# Shaping a minibinder against a Big-1 domain-containing protein

The target was a Big-1 domain-containing protein from Micromonospora.

Target sequence: MSTMKRRRCTGLLALMLAGGLVGPLGGCSGGCAETVLEVSPVEVDDVTAPLTVDARLTRDGRPVAGVTVTLAVMVVGPNNAHSEAMFYATTDADGRASVTRPGGVARLSPTNHQVTAYSAYFQPMNKIDGAHLCWSSVSAPITCRTSAGSGPCPVRTPT

Starting binder sequence: MIKKEIEGGVEFEFDDGYILNIYYDDNGEIDEVIIFDTIEDFFWVVYADFKNDEDAIKYKQLF

This is the structural model for those sequences.
Amino acid sequence: MSTMKRRRCTGLLALMLAGGLVGPLGGCSGGCAETVLEVSPVEVDDVTAPLTVDARLTRDGRPVAGVTVTLAVMVVGPNNAHSEAMFYATTDADGRASVTRPGGVARLSPTNHQVTAYSAYFQPMNKIDGAHLCWSSVSAPITCRTSAGSGPCPVRTPT
Amino acid sequence: MIKKEIEGGVEFEFDDGYILNIYYDDNGEIDEVIIFDTIEDFFWVVYADFKNDEDAIKYKQLF
């Protein structure tokens, strides 16, 4: 599944030393068009209030609409366990994909775990608008507000 | 708890609405663990070193 390492077209053009110039429209080995995923840090005031995470996907500064983005909430627990709560969303006309979880950080965090971050993944399997788009990923922190200020979200304790 | 064989692994269904799937690699070692919350309809992909099914079942109890 994850054997597809990102390849840059510009790097592959540099490897085409063997016979002269291939124009900017020559095929790149691995042939994908670059994409950009953007996410922002999230600060949570109430761990039981709905949690929204979102990402924006662009190509050459233009939104990429109608495609699936994975939004994953990272939780860290005992025994070096870390887990991603996985959600899928489709980008809108502005290139934005969003998920809202009504149970918030509290519902996503098992006992002795804490929410730390979220990631967006764009891993298209097919051409989009006649092109293979590159895979992209990005992460941002999720923090919680306490009486002492903004900091790590609480470790969920047994009750 | 109900155990069911699945392609590439085993599935444990719990009375609390959670499901634990354990997938093995070609050597029979645990490769991937997924925990489903069937009430809220989502899942976690778990990245941890589990020695055996019993270790993963104990870990599930934190959920």

All structures and effects on binding described here were computed with a model, not measured.

## The pairing strand and its neighbours

The starting binder served as the first reference, the design to beat. The first design made W44M and Y47S in binder strand 5, which paired with a target strand. Trp44 had packed against target Ser83, Ala85 and Leu108 and hydrogen-bonded to the Leu108 backbone, while Tyr47 had engaged target His82 and Glu84. Predicted affinity decreased sharply. Met44 no longer reached Leu108, Ser47 lost Glu84, and the pose shifted. Removing both aromatic rings probably left too little surface against the target, though their shares could not be separated.

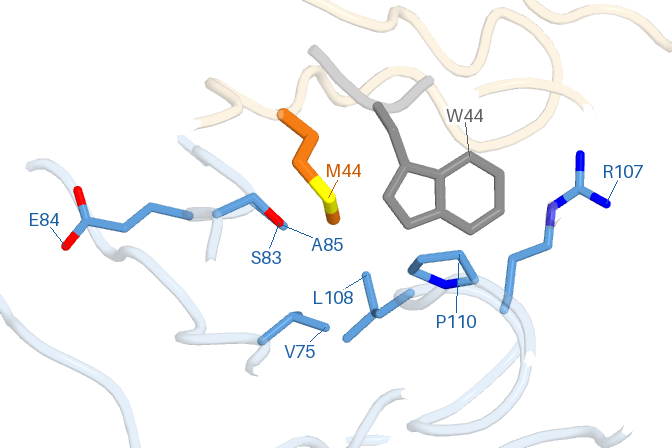
W44M, with the old side chain in gray, the new one in orange, and target residues including Ser83, Ala85 and Leu108 in blue. These views use one predicted model apiece and draw its polar contacts as dashes; only those that persist from model to model count as bonds in the text.

Next came V46I in strand 5 and L62Y in the binder's helix. Val46 had only grazed target His82 and Ser83; Leu62 had nestled among target Pro78, Thr111 and His113, with its backbone bonded to Thr111. This design came out far behind in the prediction. The model could not place it reliably, so crowding by the larger side chains is only a guess.

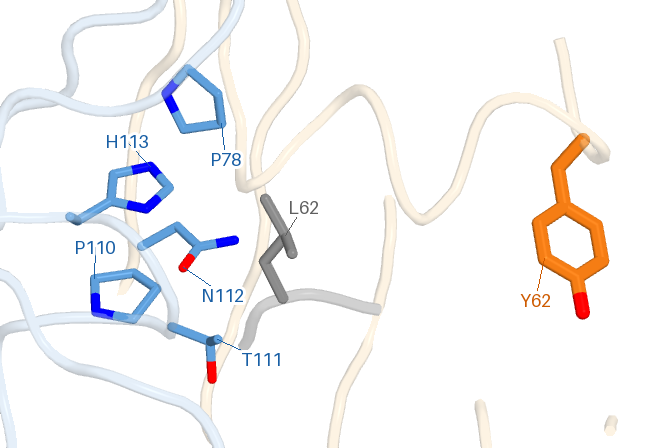
L62Y laid onto the reference pose, near target Pro78, Thr111 and His113.

D37M and F42M replaced binder Asp37, which formed a salt bridge from strand 4 to target Arg107, and Phe42, which lay in strand 5 against target Ala85, Phe87 and Leu108. The modelled interaction got weaker. Met37 made no lasting contact, Met42 kept only Phe87, and in the shifted pose binder Glu40 lost target Arg101. Both charge pairing and hydrophobic packing seem to have suffered.

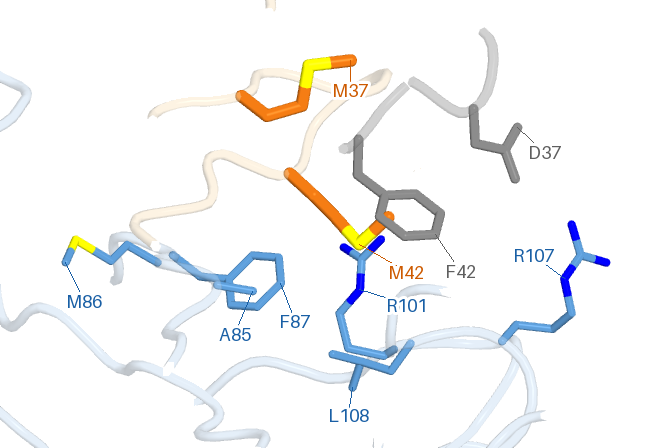
F42M and D37M beside target Ala85, Phe87, Arg107 and Leu108.

## The helix and the ends of the strand

D37E lengthened the binder acid facing target Arg107, and Y59R replaced a helix tyrosine that packed against target Ala81 and His113 and hydrogen-bonded to Ser83 and His113. The result was a poorer predicted binder. It docked differently, with Glu37 pairing through its backbone to target Glu84 and Arg59 finding no regular partner. Keeping the charge at position 37 was evidently not enough to hold the pose.

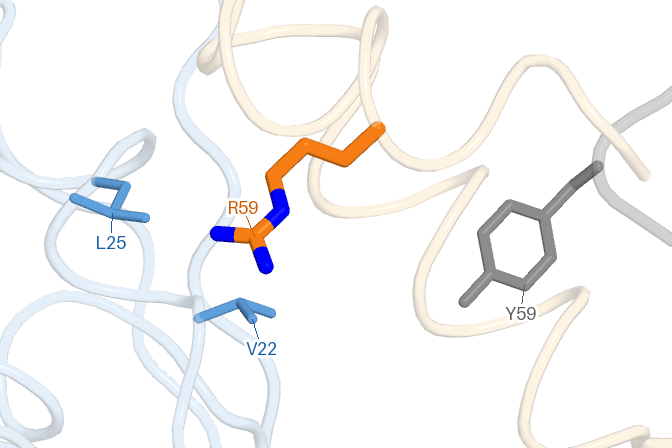
Y59R near target Val22 and Leu25, with the old binder laid onto the new pose.

Another design combined F43H with L62T. Phe43, in strand 5, had paired with the backbone of target Met86 and rested against Met86 and Tyr88, while Leu62 had sat among target Pro78, Thr111 and His113. Predicted affinity was essentially unchanged, and the reference stayed. His43 kept Met86 but lost Tyr88, and Thr62 retained only a backbone hydrogen bond to Thr111. New packing of binder Phe63 against His113 may have compensated.

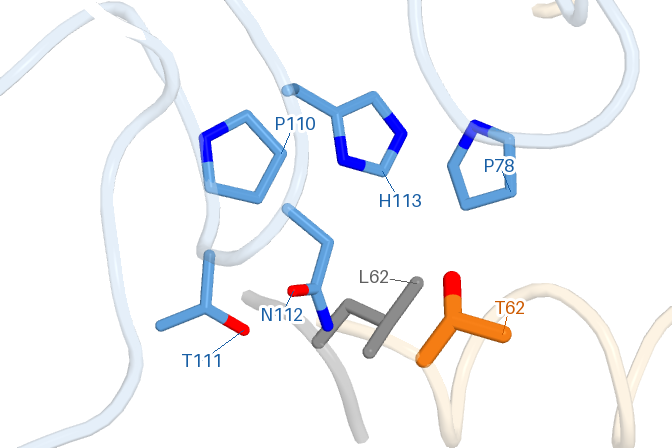
L62T with target Pro78, Thr111 and His113.

E32K changed a strand 4 residue with no persistent target contact, and Y47V removed the ring lying against target His82 and Glu84. The design came out ahead in the prediction and became the reference, carrying both mutations forward. Val47 kept only its backbone pairing with His82, but the following binder loop now reached target Asn79 through Ala48 and Asp49. A compact, strand-favoring valine may have let that loop settle, although the charge reversal at position 32 could also have contributed.

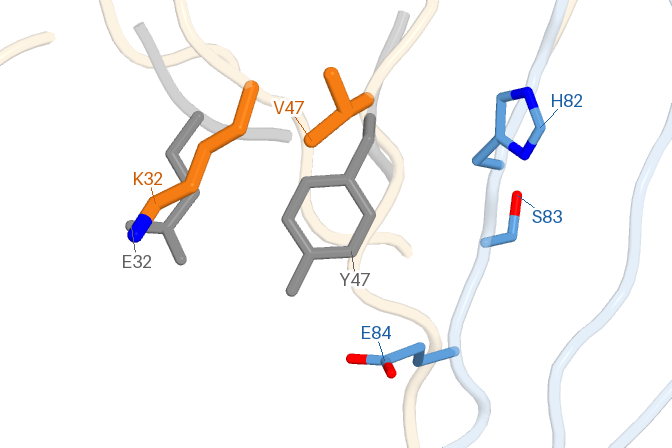
Y47V and E32K, shown with target His82, Ser83 and Glu84.

## Around the target's Arg107 and His113

E40Q neutralized a binder loop residue that bridged target Arg101 and Arg107, while L62N replaced the leucine against target Pro78, Thr111 and His113. The modelled interaction became much weaker. Gln40 still hydrogen-bonded to the arginines, but its salt bridges were gone, as was that of binder Asp37. Asn62 made only a backbone hydrogen bond to target Asn112. Since leucine's packing had once proved dispensable, the lost charge is a plausible contributor.

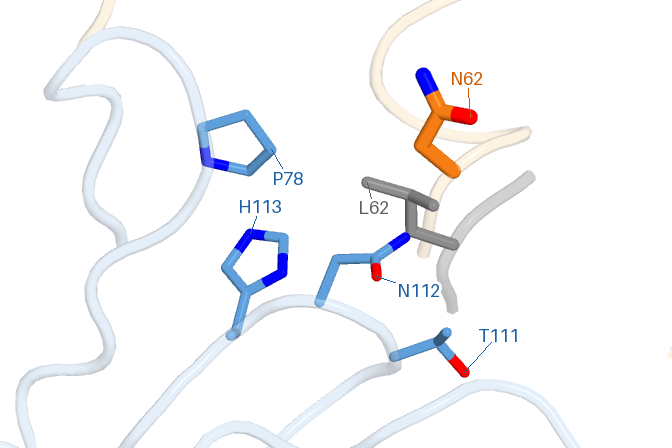
L62N near target Pro78, Thr111, Asn112 and His113.

V46H and Y59N altered binder residues that both touched target Ser83, with Tyr59 also meeting target Ala81 and His113. Predicted affinity fell steeply. No dependable pose emerged, so there were no new contacts to explain the drop.

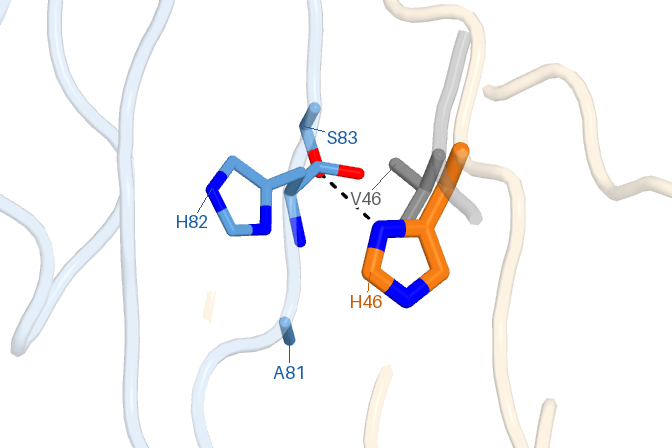
V46H with target Ala81, His82 and Ser83.

Y18K replaced a strand 3 tyrosine that merely brushed target Arg107, and W44T removed the tryptophan lying across target Glu84, Ala85 and Leu108. This pair finished behind the reference in the prediction. Lys18 had no stable partner, Thr44 lost Leu108, and binder Asp37 let go of Arg107. Like methionine, threonine seemed unable to span the gap from the target's strand to Leu108.

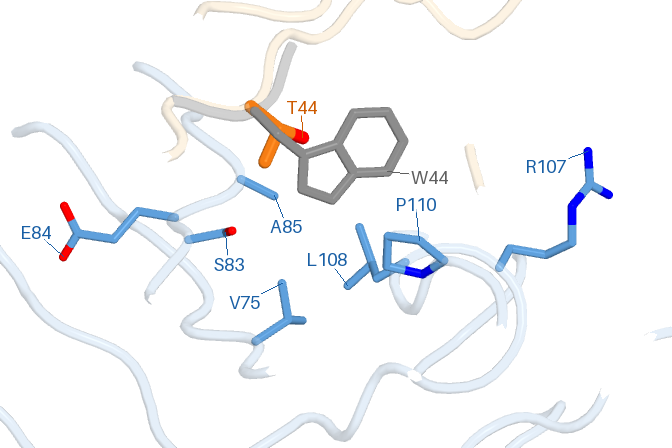
W44T beside target Glu84, Ala85 and Leu108.

D37A deleted the binder carboxylate paired with target Arg107, and A48L enlarged a loop alanine tucked against target Asn79 and Ala81. The design was a far poorer predicted binder, and its placement was uncertain. A missing salt bridge and a crowded loop are both possible causes.

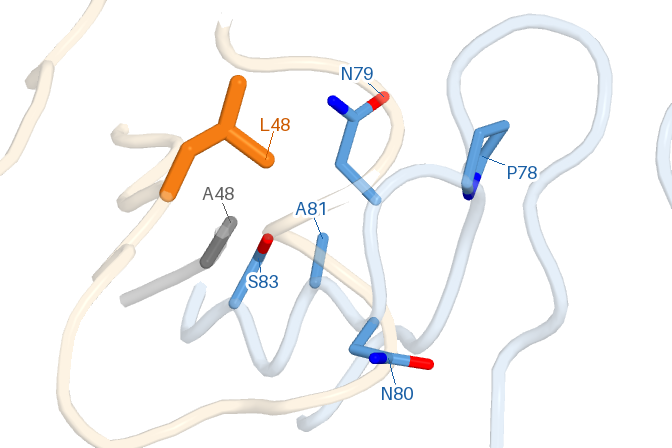
A48L laid onto the reference pose, near target Asn79, Asn80 and Ala81.

L62T returned, this time with N21K in strand 3. Binder Asn21 had made no consistent contact, whereas Leu62 still touched target Pro78, Thr111 and His113. Predicted affinity decreased. Thr62 touched only Pro78, and the binder lost the Asp37 bridge to target Arg107 and the Glu40 bridge to target Arg101. L62T had been tolerated earlier, so the difference may lie in its companion mutation or the changed reference.

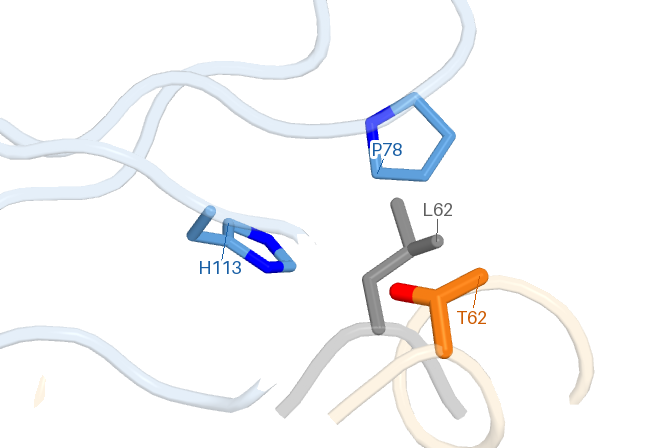
L62T near target Pro78 and His113, with the old binder laid onto the new pose.

D37A was then paired with Y59F, removing the binder's acid opposite target Arg107 and the hydroxyl of the tyrosine bonded to target Ser83 and His113. The modelled interaction weakened greatly. Ala37 held nothing, and Phe59 lay against target Pro78, Asn79 and Ala81, having left His113. The hydroxyl may help position the ring, though this design did not isolate its effect.

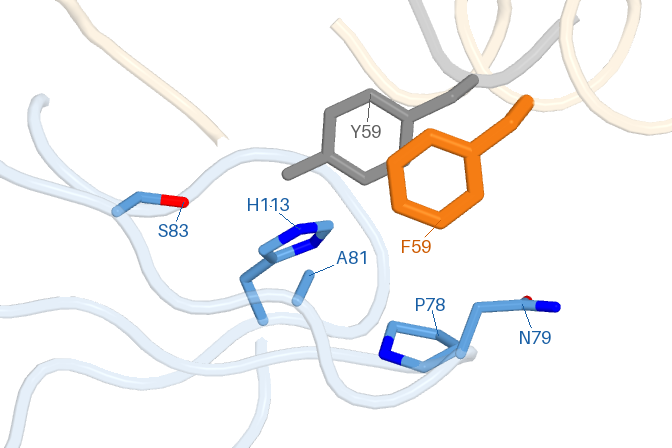
Y59F among target Pro78, Asn79, Ala81, Ser83 and His113.

## The loop at the target's Asn79 and the adjoining strand

A48I and D49A both fell in the binder loop after strand 5. Ala48 had touched target Asn79 and Ala81, and Asp49 had hydrogen-bonded to target Asn79 and Asn80. The prediction put this design far behind. Ile48 kept only Ala81, Ala49 disengaged, and binder Phe50 also lost Asn79. The loop appears to need a close fit, which extra bulk or the loss of a polar side chain could spoil.

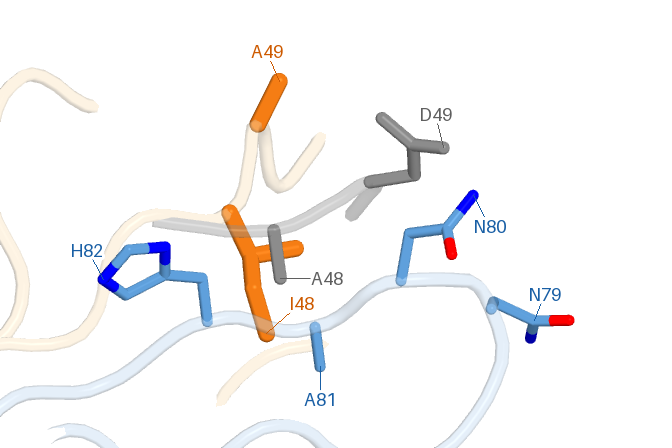
A48I and D49A facing target Asn79, Asn80 and Ala81.

V45A trimmed a strand 5 residue whose backbone paired with target Glu84, and F50I replaced the loop ring resting on target Asn79. This gave a poorer predicted binder. Ala45 preserved the pairing and touched target Met86, but Ile50 made no lasting contact, and binder Ala48 and Asp49 lost their hold on Asn79. The contacts suggest that the damage was mainly in the loop.

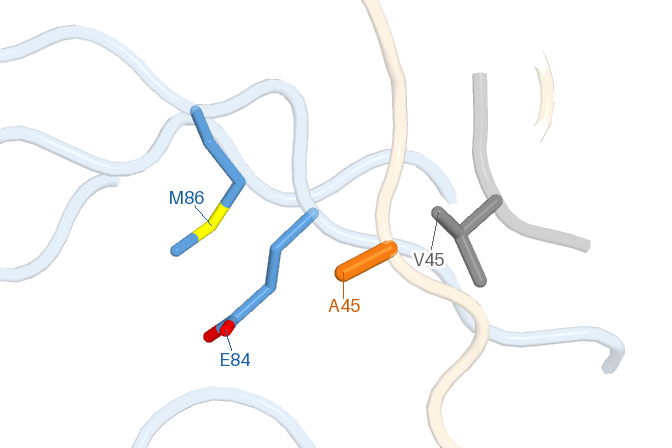
V45A with target Glu84 and Met86.

V45I enlarged that same partner of target Glu84, while L62S shrank the helix leucine against target Pro78, Thr111 and His113. Predicted affinity dropped a long way. Ile45 stayed paired and touched target Met86, whereas Ser62 had only a backbone hydrogen bond to target Asn112. The binder also lost contacts with target Asn79 and its salt bridge to Arg101, so the disturbance apparently spread beyond the mutated sites.

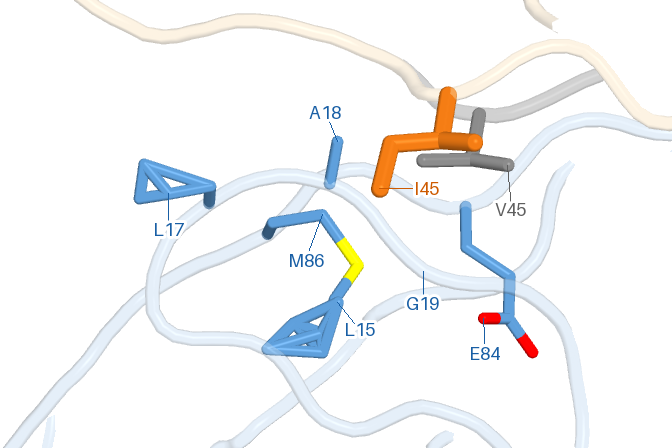
V45I with target Glu84 and Met86, along with Leu15 and Leu17.

F43R and V46T both lay in strand 5, where Phe43 had packed against target Met86 and Tyr88, and Val46 against target Ser83. The modelled interaction got stronger, and both mutations passed into the new reference. Arg43 lost Tyr88 but kept its packing and backbone pairing with Met86. Thr46 added a hydrogen bond to Ser83, while binder Tyr59 lost its own. Threonine offers a hydroxyl on a valine-like shape, which plausibly suits a neighbouring serine, but neither mutation was tested alone.

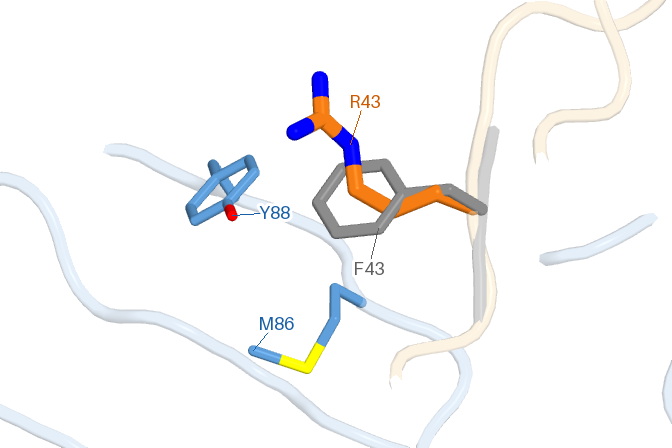
F43R beside target Met86 and Tyr88.

A48P and F50M changed binder loop residues that both rested on target Asn79, with Ala48 also touching target Ala81. The design was a much poorer predicted binder. Neither new residue stayed in contact, and backbone pairing failed from binder Val47 to target His82 and from binder Asp49 to Asn79. Proline restricts the backbone and may have distorted the end of the strand.

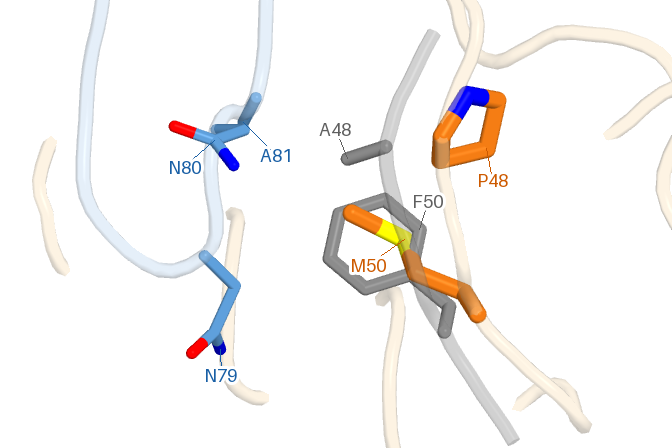
A48P and F50M near target Asn79, Asn80 and Ala81.

## The hydrophobic patch at the target's Leu108

F42E put a charge where binder Phe42 had covered target Ala85, Phe87, Arg107 and Leu108, and D49L replaced the aspartate bonded to target Asn79 and Asn80. Predicted affinity decreased greatly. Glu42 formed a salt bridge with target Arg101, but the ring's packing vanished, and binder Asp37 and Glu40 lost their bridges to Arg107 and Arg101, respectively. Leu49 kept only backbone pairing with Asn79. The new ion pair probably could not repay these losses.

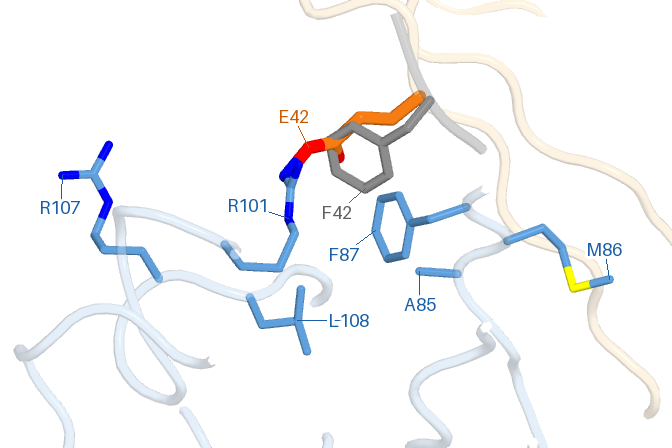
F42E among target Ala85, Phe87, Arg101, Arg107 and Leu108.

F42N and W44V removed both binder rings that lay against target Ala85 and Leu108. The design came out far behind in the prediction, and the model settled on no trustworthy arrangement. Earlier substitutions here suggest that the smaller side chains could not cover the patch.

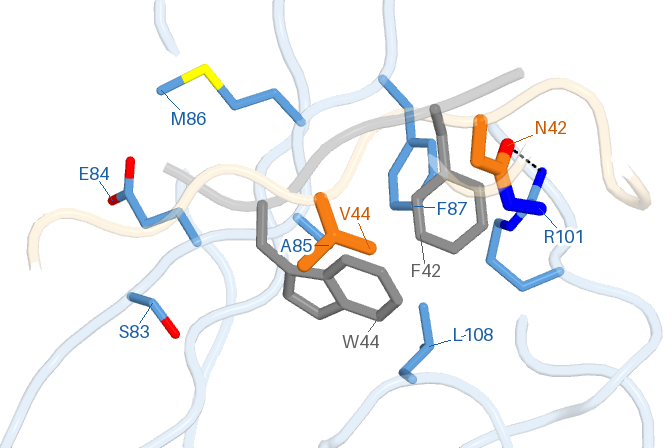
W44V and F42N with target Ala85, Phe87 and Leu108.

## The interface as a whole

The best design carried E32K, F43R, V46T and Y47V. It was a far better predicted binder than the start, with a confidently modelled interface.

Final binder sequence: MIKKEIEGGVEFEFDDGYILNIYYDDNGEIDKVIIFDTIEDFRWVTVADFKNDEDAIKYKQLF

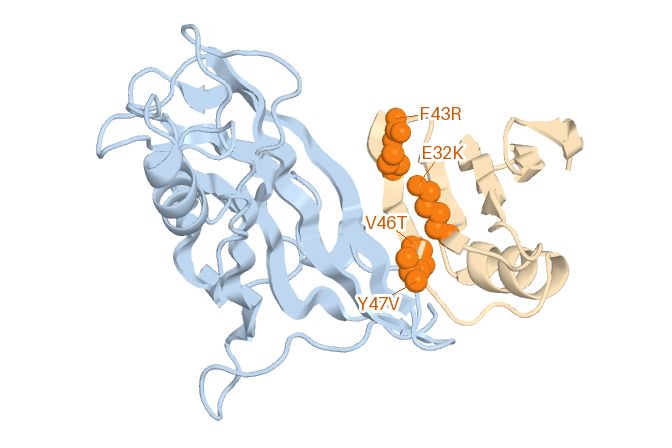
The final complex, with the target in pale blue, the binder in pale orange and the mutated side chains as orange spheres.

Because mutations came in pairs, the preferences of single positions are inferences. The predictions favor a binder strand whose positions 43, 45 and 47 pair with the backbones of target Met86, Glu84 and His82. Rings were unnecessary at 43 and 47, where arginine and valine served, and valine remained the choice at 45. In contrast, the predictions favor large aromatics at binder positions 42 and 44, covering target Ala85, Phe87 and Leu108, and a compact threonine at 46 beside target Ser83.

Around that strand, they favor acidic binder Asp37 and Glu40 opposite the target's arginines, and a small Ala48, polar Asp49 and aromatic Phe50 against the target's Asn79 loop. In the binder helix they favor Tyr59 and Leu62 near target His113, although threonine at 62 was tolerated once. The changes to avoid are those that accompanied weaker predicted binding: removing the rings at 42 and 44, neutralizing the acids at 37, 40 and 49, replacing Tyr59 or Phe50, and adding bulk at 46 or 48.